The starting design is an antibody Fv set against a cupin domain-containing protein from a Spirochaetaceae bacterium. Every structure and outcome here is a computer prediction, and none has been tested at the bench.

Target: MKSNEIPSFFTVHDLHSETLENGVQRGIFNAPGFQFLEYRFAPGAIFPVHSHEANEQMGLVLEGSIEMTIGDESRELSPGDYYYIPRGVPHGVKTLDKPVRVLDLFSPPREDLKR

Starting design: VH: QVQLQQPGAELVKPGASVKLSCKASGYNVAHYQMNWVKQRPGQGLEWIGNVFKADGRINYNEKFKNKATLTVDTSSSTAYMQLSSLTSDDSAFYYCVRMGRTPKAYWGQGTLVTVSA VL: EIVMTQAAPSVPVTPGESVSISCRSSKSLVTPKGTIYLNWFLQRPGQSPQLLIYRLSDRASGVPDRFSGSGSETAFTLRTSRVEAEDVGVYYCMQNFELPYTFGSGTKLELK

A model of the two together, with the target as the first chain:
């Protein structure tokens, strides 16, 4: 197994792009201390409530709007809005009638997404 | 089903301290904010503060910053509020409350603290 | 801190009446996105408070649709369209727009 160089300049989906079961597209960038994911959602997508025991997460809405629920808090987020999710805290995302792009940051990187 | 269980009453002497418990069941107490609320007879509700154990956030109402100390013990699934230097003004019901900006709020039954010589 | 004012300490009611309870805030509770973080609680005699309305006008889980909330930036109203005996108690408005969270002084619905 050989490690690859981490590029200084990139578009995440050009490095790695995959389509999930529900049609959501995910781009992945891995660095030693953090990980970026860029998600593209079709309208009406739902990410059910889930948690990340080992990772804290930060995100940014790039396009469209989402309803984000974190623990007992819930907000509609628009482009330019950020969110922060501590380790282990349940959270879920809904989209409605518009395409959505979201950038998520994880630290440390999620082990299941090192590829 | 989320439940918050509090003792019904505490009788304490002036100048002493008391540590009120709030046993949470049906969820992980570390993953949601726990709030505390005071209600004296003939008075309204006052928010004391809250704890979000997941990131260590503790917020106090300035009125209670030197009176109350809030903690959460994840291993026993119990939130605590210690009240210090008790006076008759501290005689009240004290509620633990899991609440936020969602359709549900969960209140304990409240502990009646009576400060009496 | 934000002061929440409920001018009427009590309202006598007859079952079946419609009733409104008012609350005012010393500061706008509107976020830049237009959301208003104003809540209503009911405390029935001998019970803990119960959430009725959150985010100005959204009913909490299990709350009958005869309860509705409305308002503007600093003036808020809870309305119940047909009072039932179980609606007797003290109604509190509460803001969770900014810390410290604050409650109104309460308005008691009493059978006349």
């Amino acid at each position: 197994m050989k490690s690859n160089e981490i590029p200084s300049f990139f578009t995440v989906h050009d490095l790695h792009s995959e389509t999930l079961e529900n049609g959501v597209q995910r781009g992945i960038f891995n660095a030693p201390g953090f990980q970026f994911l860029e998600y593209r959602f079709a309208p009406g997508a739902i990410f059910p409530v889930h948690s990340h025991e080992a990772n804290e997460q930060m995100g940014l809405v790039l396009e469209g709007s989402i309803e984000m629920t974190i623990g007992d808090e819930s907000r509609e987020l628009s482009p330019g809005d950020y969110y922060y999710i501590p380790r282990g805290v349940p959270h879920g995302v809904k989209t409605l009638d518009k395409p959505v792009r979201v950038l998520d940051l994880f630290s440390p990187p999620r082990e299941d997404l090192k590829r | 089903q989320v439940q918050l269980q509090q003792p019904g009453a505490e009788l304490v002497k002036p100048g002493a301290s008391v540590k009120l418990s709030c046993k949470a069941s049906g969820y992980n107490v570390a993953h949601y904010q726990m709030n505390w609320v005071k209600q004296r007879p003939g008075q309204g509700l006052e928010w004391i503060g809250n704890v979000f154990k997941a990131d260590g956030r503790i917020n106090y109402n300035e009125k209670f910053k030197n009176k109350a100390t809030l903690t959460v013990d994840t291993s026993s699934s119990t939130a605590y509020m210690q009240l210090s230097s008790l006076t008759s003004d501290d005689s009240a019901f004290y509620y633990c409350v899991r609440m936020g900006r969602t359709p549900k709020a969960y209140w304990g039954q409240g502990t009646l603290v009576t400060v009496s010589a | 801190e934000i002061v929440m004012t409920q001018a009427a300490p009590s309202v006598p009611v007859t079952p079946g009446e419609s009733v409104s309870i008012s609350c005012r805030s010393s500061k706008s509770l509107v976020t830049p996105k237009g959301t208003i973080y104003l809540n209503w609680f009911l405390q029935r005699p001998g019970q803990s408070p119960q959430l009725l309305i959150y985010r100005l006008s959204d009913r909490a889980s299990g709350v009958p649709d005869r309860f509705s909330g409305s308002g503007s930036e600093t003036a808020f109203t809870l309305r119940t369209s047909r009072v039932e005996a179980e609606d007797v108690g003290v109604y509190y408005c509460m803001q969770n727009f900014e810390l410290p969270y604050t409650f109104g002084s309460g308005t008691k619905l009493e059978l006349k």

Residues marked HC or LC belong to the antibody's heavy or light chain, and all others belong to the target. Numbering runs sequentially along each chain and follows no antibody scheme.

The heavy chain makes most of the contact, across two target loops. On one, HC His31 hydrogen-bonds to the Gly88 backbone and lies against Val89 and Pro90, while HC Phe52 and HC Ala54 meet Pro86. On the other, HC Tyr32 covers Gly71 and Asp72, and HC Arg98 forms a salt bridge with Asp72. LC Lys33 adds a hydrogen bond to Ser78. Each step is judged against the working design, the best one found up to that point.

## Step 1: HC 32 and LC 37

Two swaps come together: HC tyrosine 32 to aspartate and LC tyrosine 37 to phenylalanine. The HC tyrosine, in CDR-H1, rests on Gly71, Asp72 and Pro90, while the LC tyrosine, in CDR-L1, only grazes Ser74 and Arg75.

The pair is computed to be strongly unfavorable and is dropped. The variant cannot be placed reliably on the target. Replacing a ring with a negative charge beside Asp72 is a plausible cause, but this step cannot separate the two swaps.

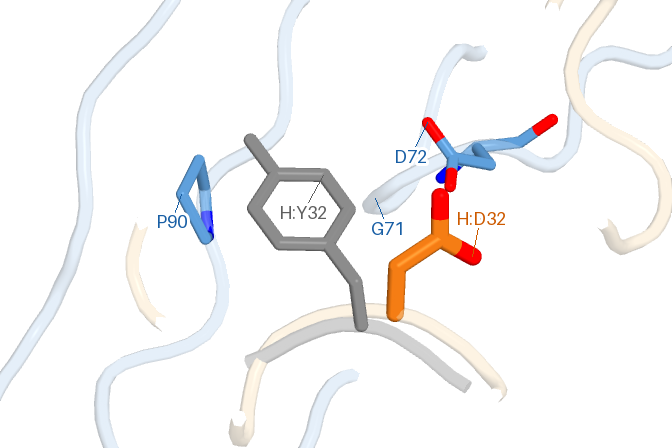
HC tyrosine 32 to aspartate, laid onto the earlier pose beside Gly71, Asp72 and Pro90, with the old side chain gray, the new one orange and target residues blue. Here and below, any dashes link polar atoms that lie close in one sampled model; only those that persist from model to model count as bonds in the text.

## Step 2: LC 37

Next comes LC tyrosine 37 to aspartate, replacing the ring that brushes Ser74 and Arg75.

The swap is computed to be about neutral, so the tyrosine stays. The aspartate does form a salt bridge with Arg75, but the attraction may only repay the cost of stripping water from the charges.

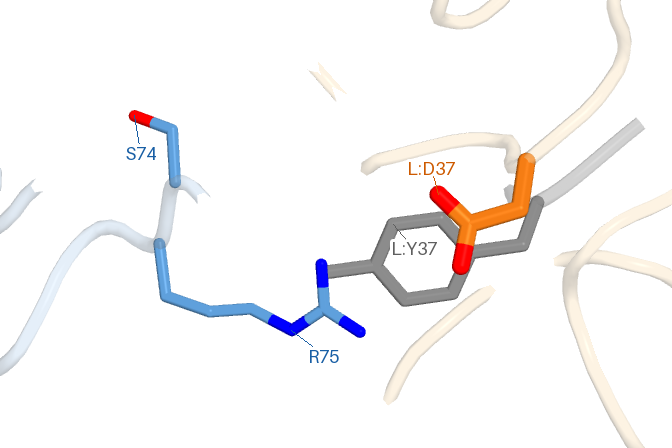
LC tyrosine 37 to aspartate, shown with Ser74 and Arg75.

## Step 3: HC 32

Swapping HC tyrosine 32 to phenylalanine removes the hydroxyl from the ring lying over Gly71, Asp72 and Pro90.

This is computed to be favorable and enters the working design. The ring keeps the same neighbors, and elsewhere LC Lys33 settles against Leu77 and Ser78. The local contacts do not explain the gain, though a purely nonpolar ring may be easier to bury against glycine and proline.

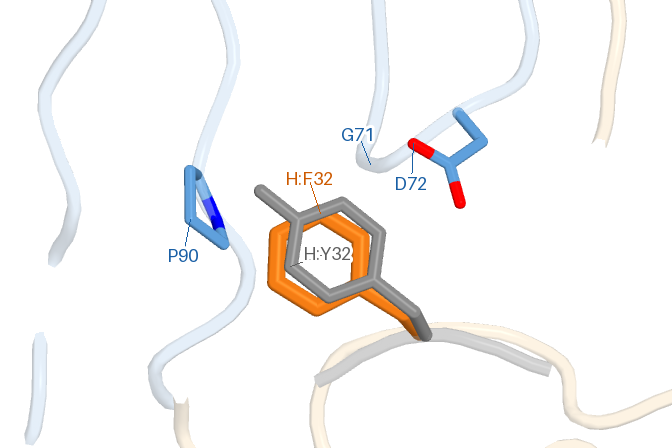
HC tyrosine 32 to phenylalanine, with Gly71, Asp72 and Pro90.

## Step 4: HC 101

In CDR-H3, the swap is HC arginine 101 to asparagine. In the working design, the arginine shares a backbone-to-backbone hydrogen bond with Asp72 and a salt bridge with Glu73, and it lies against the positively charged Arg75.

Asparagine is computed to be favorable and is kept. The backbone bond survives, and the new residue sits against Ser74 and hydrogen-bonds to its backbone. Relief from the like charge, together with a short polar group that suits the strand, probably outweighs the lost salt bridge.

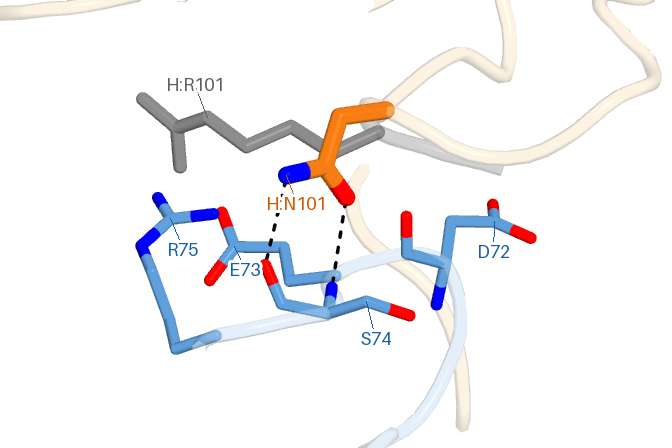
HC arginine 101 to asparagine, alongside Asp72, Glu73, Ser74 and Arg75.

## Step 5: HC 32

HC phenylalanine 32 to lysine puts a flexible, positive side chain where the ring covers Gly71, Asp72 and Pro90.

The result is computed to be strongly unfavorable, and phenylalanine remains. No dependable binding pose emerges. Although Asp72 offers an opposite charge, this spot seems to need a flat nonpolar surface more than a charge partner.

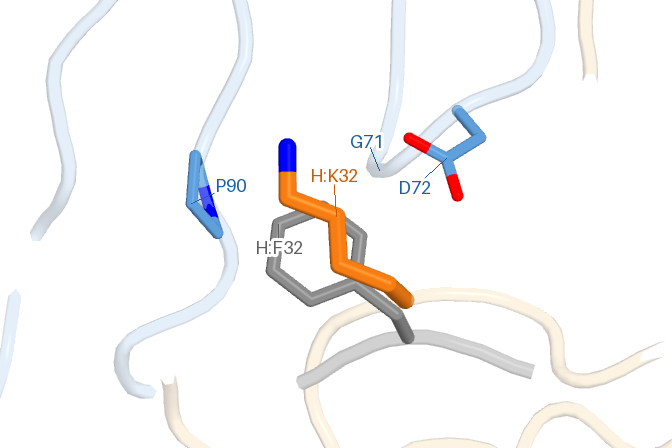
HC phenylalanine 32 to lysine, near Gly71, Asp72 and Pro90.

## Step 6: HC 102

Back in CDR-H3, HC threonine 102 to leucine changes a small residue that leans on Asp72.

This swap is computed to be favorable and carries forward. Leucine reaches Glu73 as well as Asp72, and its larger nonpolar surface probably fills the space better. The gain comes despite some losses: HC Asn101 stops packing against Ser74, LC Tyr37 loses a hydrogen bond to the Ser74 backbone, and LC Arg55 loses a salt bridge with Glu67.

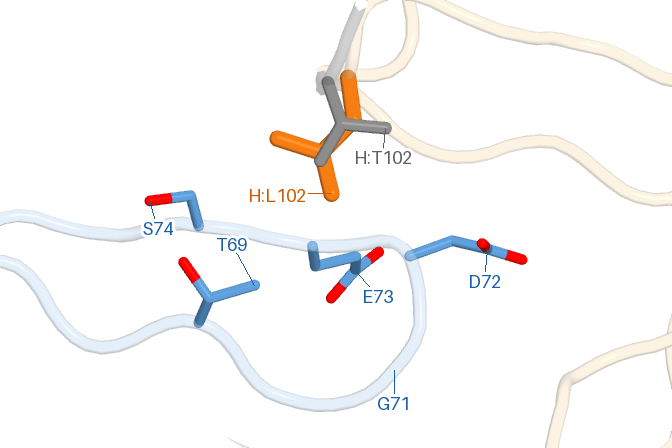
HC threonine 102 to leucine, with Thr69, Gly71, Asp72, Glu73 and Ser74.

## Step 7: HC 32

HC phenylalanine 32 to tyrosine restores the hydroxyl to the ring over Gly71, Asp72 and Pro90.

The reversal is computed to be unfavorable and is set aside. The contacts are again unchanged, but the direction agrees with step 3. The preference for phenylalanine thus holds in two backgrounds, perhaps because the hydroxyl finds no good partner here.

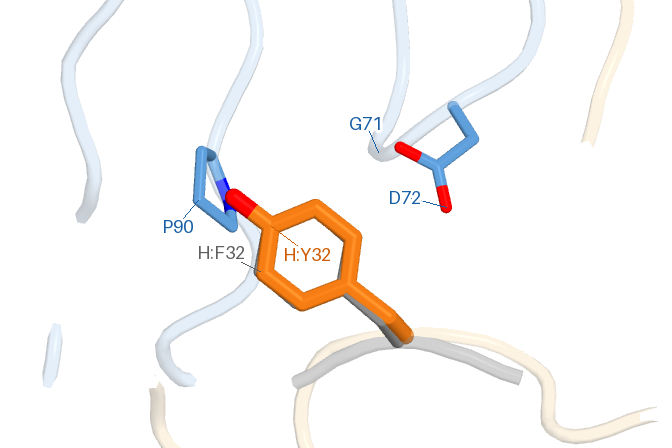
HC phenylalanine 32 to tyrosine, beside Gly71, Asp72 and Pro90.

## Step 8: HC 32 and HC 54

This step combines HC phenylalanine 32 to tryptophan with HC alanine 54 to valine. The phenylalanine lies on Gly71, Asp72 and Pro90, and the alanine, in CDR-H2, touches Pro86.

Together they are computed to be strongly unfavorable, and neither is kept. Both larger residues retain the old neighbors, and LC Arg55 even regains its salt bridge with Glu67, so the contacts offer no explanation. Crowding is possible at either position.

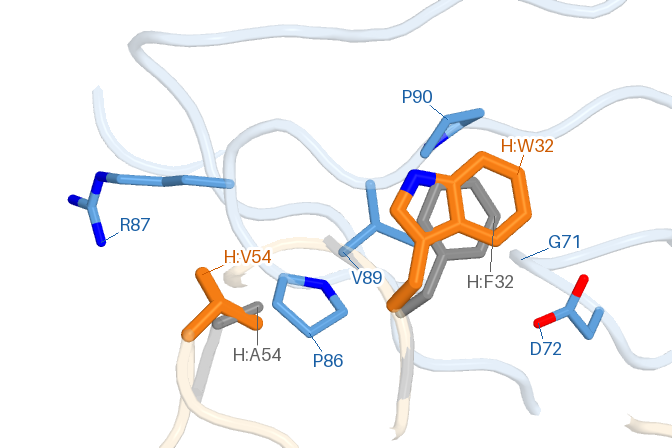
HC phenylalanine 32 to tryptophan and HC alanine 54 to valine, with Gly71, Asp72, Pro86, Arg87, Val89 and Pro90.

## Step 9: HC 103

HC proline 103 to aspartate alters a CDR-H3 residue that has no lasting contact with the target.

It is computed to be essentially neutral, leaving the working design as it is. The aspartate finds no partner either. HC Leu102 picks up Ser74, while HC Asp55 slips off Pro86 and LC Tyr37 off Arg75, shifts that apparently add up to little.

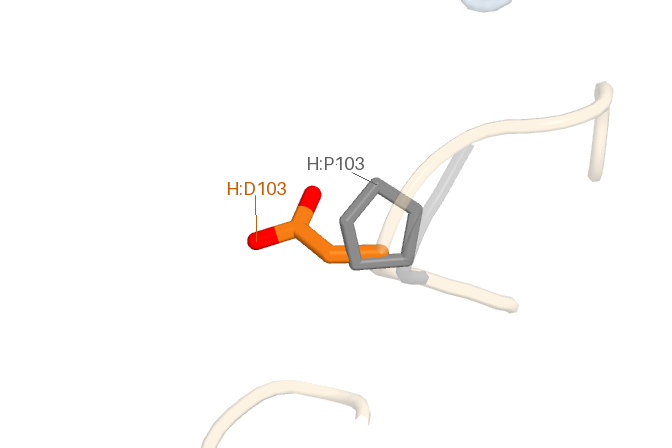
HC proline 103 to aspartate, with no target residue near enough to draw.

## Step 10: HC 33 and HC 55

Here HC glutamine 33 to histidine comes with HC aspartate 55 to leucine. The glutamine, in CDR-H1, makes no consistent target contact, and the aspartate, in CDR-H2, lies against Tyr84 and Pro86.

The combination is computed to be favorable, and both swaps join the working design. HC His33 hydrogen-bonds to Asp72, including through its backbone, and rests against Glu73. HC Leu55 meets Tyr84 and Pro86, whose rings should suit a hydrocarbon better than a carboxylate.

The surroundings rearrange too. HC Arg98 leaves Asp72, HC Gly100 gains a backbone hydrogen bond to that residue, HC Arg57 forms a salt bridge with Glu73, and HC Phe52 trades Pro86 for Gly71. Either swap, or both, could account for the gain.

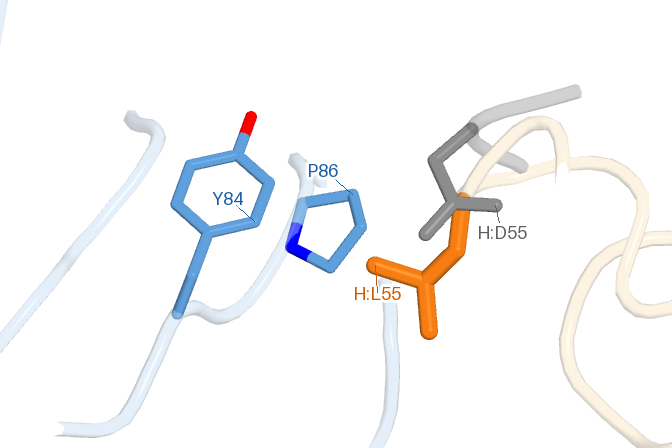
HC aspartate 55 to leucine beside Tyr84 and Pro86, with the old binder laid onto the new pose.

## Step 11: HC 100

HC glycine 100 to lysine adds a long side chain to a CDR-H3 residue whose backbone hydrogen-bonds to Asp72.

The swap is computed to be strongly unfavorable, so glycine stays. Lysine touches Asp72 without that bond and brings its charge close to Arg75. Next door, HC Asn101 loses its hold on both Asp72 and Ser74. Repulsion and added bulk probably push the loop out of position.

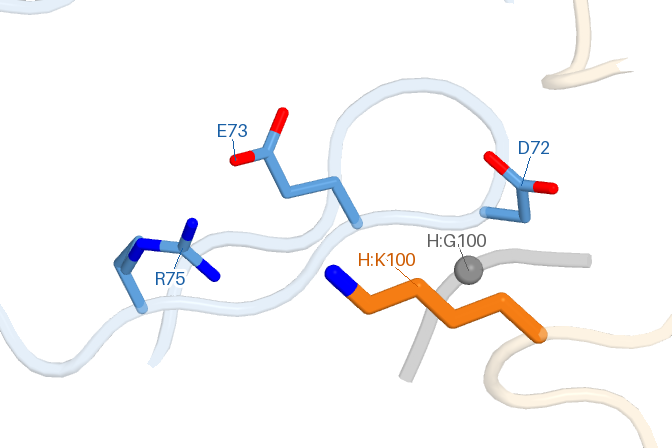
HC glycine 100 to lysine, with Asp72, Glu73 and Arg75.

## Step 12: HC 57

In CDR-H2, HC arginine 57 to phenylalanine replaces the residue that forms a salt bridge with Glu73.

Phenylalanine is computed to be strongly unfavorable and is discarded. It makes no stable target contact, and HC Phe52 comes away from Gly71. Unlike the salt bridge offered in step 2, this one appears to matter, possibly because it also steadies the loop.

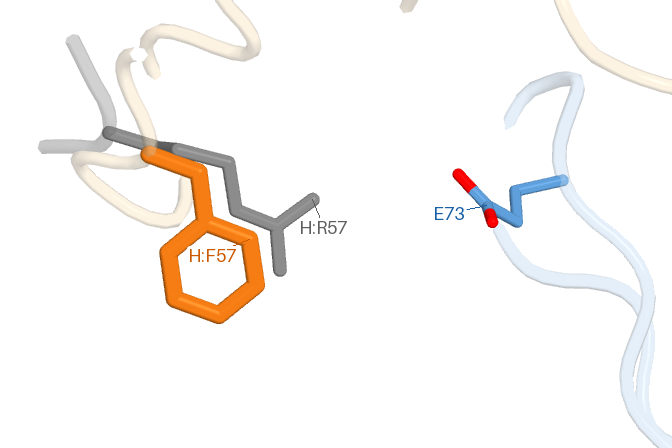
HC arginine 57 to phenylalanine, shown with Glu73.

## Step 13: HC 102

HC leucine 102 to tryptophan enlarges a side chain that now nestles against Thr69 and Asp72.

The larger residue is computed to be strongly unfavorable, and leucine is retained. Tryptophan fails to settle on the target, HC Gly100 loses its hydrogen bond to Asp72, and HC Asn101 loses its bond to Ser74. A new hydrogen bond from LC Thr31 to Glu76 does not compensate. The site seems to have room for more than threonine but less than tryptophan.

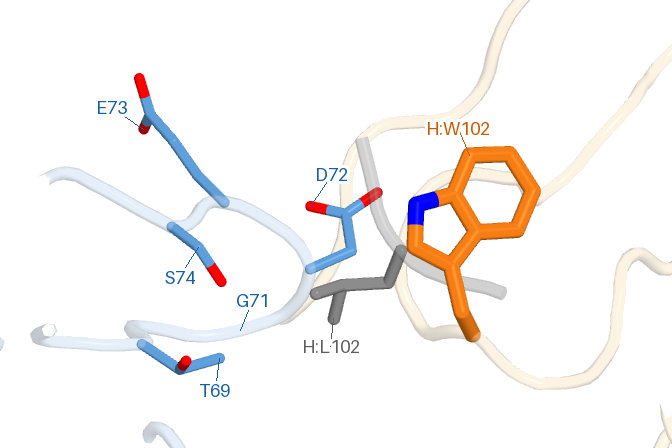
HC leucine 102 to tryptophan, with Thr69, Gly71, Asp72, Glu73 and Ser74.

## Step 14: HC 32

HC phenylalanine 32 to lysine is tried in the current background, where the ring contacts Gly71 and Asp72.

As in step 5, it is computed to be strongly unfavorable and is dropped. This time lysine can be placed against both residues, but it forms no salt bridge, and HC Gly100 loses its bond to Asp72. The ring may help hold this loop where CDR-H3 can reach it.

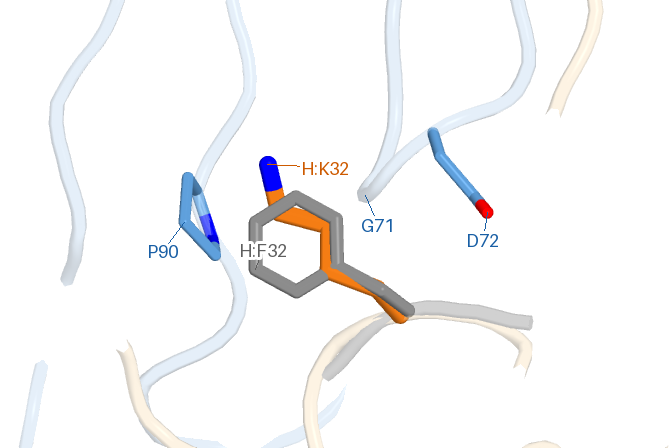
HC phenylalanine 32 to lysine, shown with Gly71, Asp72 and Pro90.

## The final design and what the target wants

The best design overall is the one from step 10, carrying HC Phe32, His33, Leu55, Asn101 and Leu102 with an unchanged light chain. It is computed to be far more favorable than the start, and its interface is predicted with confidence.

Final design: VH: QVQLQQPGAELVKPGASVKLSCKASGYNVAHFHMNWVKQRPGQGLEWIGNVFKALGRINYNEKFKNKATLTVDTSSSTAYMQLSSLTSDDSAFYYCVRMGNLPKAYWGQGTLVTVSA VL: EIVMTQAAPSVPVTPGESVSISCRSSKSLVTPKGTIYLNWFLQRPGQSPQLLIYRLSDRASGVPDRFSGSGSETAFTLRTSRVEAEDVGVYYCMQNFELPYTFGSGTKLELK

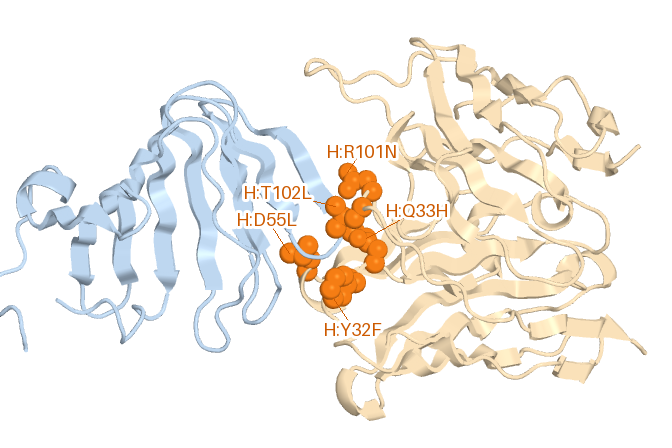
The whole final complex, with the target pale blue, the binder pale orange and side chains that differ from the start as orange spheres.

The predictions favor a binder centered on Gly71 and Asp72 and the strand that follows them. They prefer a plain aromatic ring at HC 32, a glycine at HC 100, a short neutral hydrogen-bonding residue at HC 101, a medium-sized aliphatic side chain at HC 102, and arginine at HC 57 to pair with Glu73. Histidine at HC 33, bonding to Asp72, and leucine at HC 55, covering Tyr84 and Pro86, are supported only as a pair.

HC His31, Phe52 and Ala54 hold the loop from Pro86 to Pro90. The light chain lines the edge, with LC Lys33 pairing with Asp81, LC Arg55 with Glu67, and LC Tyr37 hydrogen-bonding to Arg75. These contacts describe the modelled pose, and the steps do not establish that each is needed.

The predictions argue against a charge or a hydroxyl at HC 32, positive side chains in CDR-H3 near Arg75, and bulk that breaks that loop's backbone hydrogen bonds. Adding a negative charge at LC 37 or HC 103 brings no computed benefit, even where a salt bridge forms.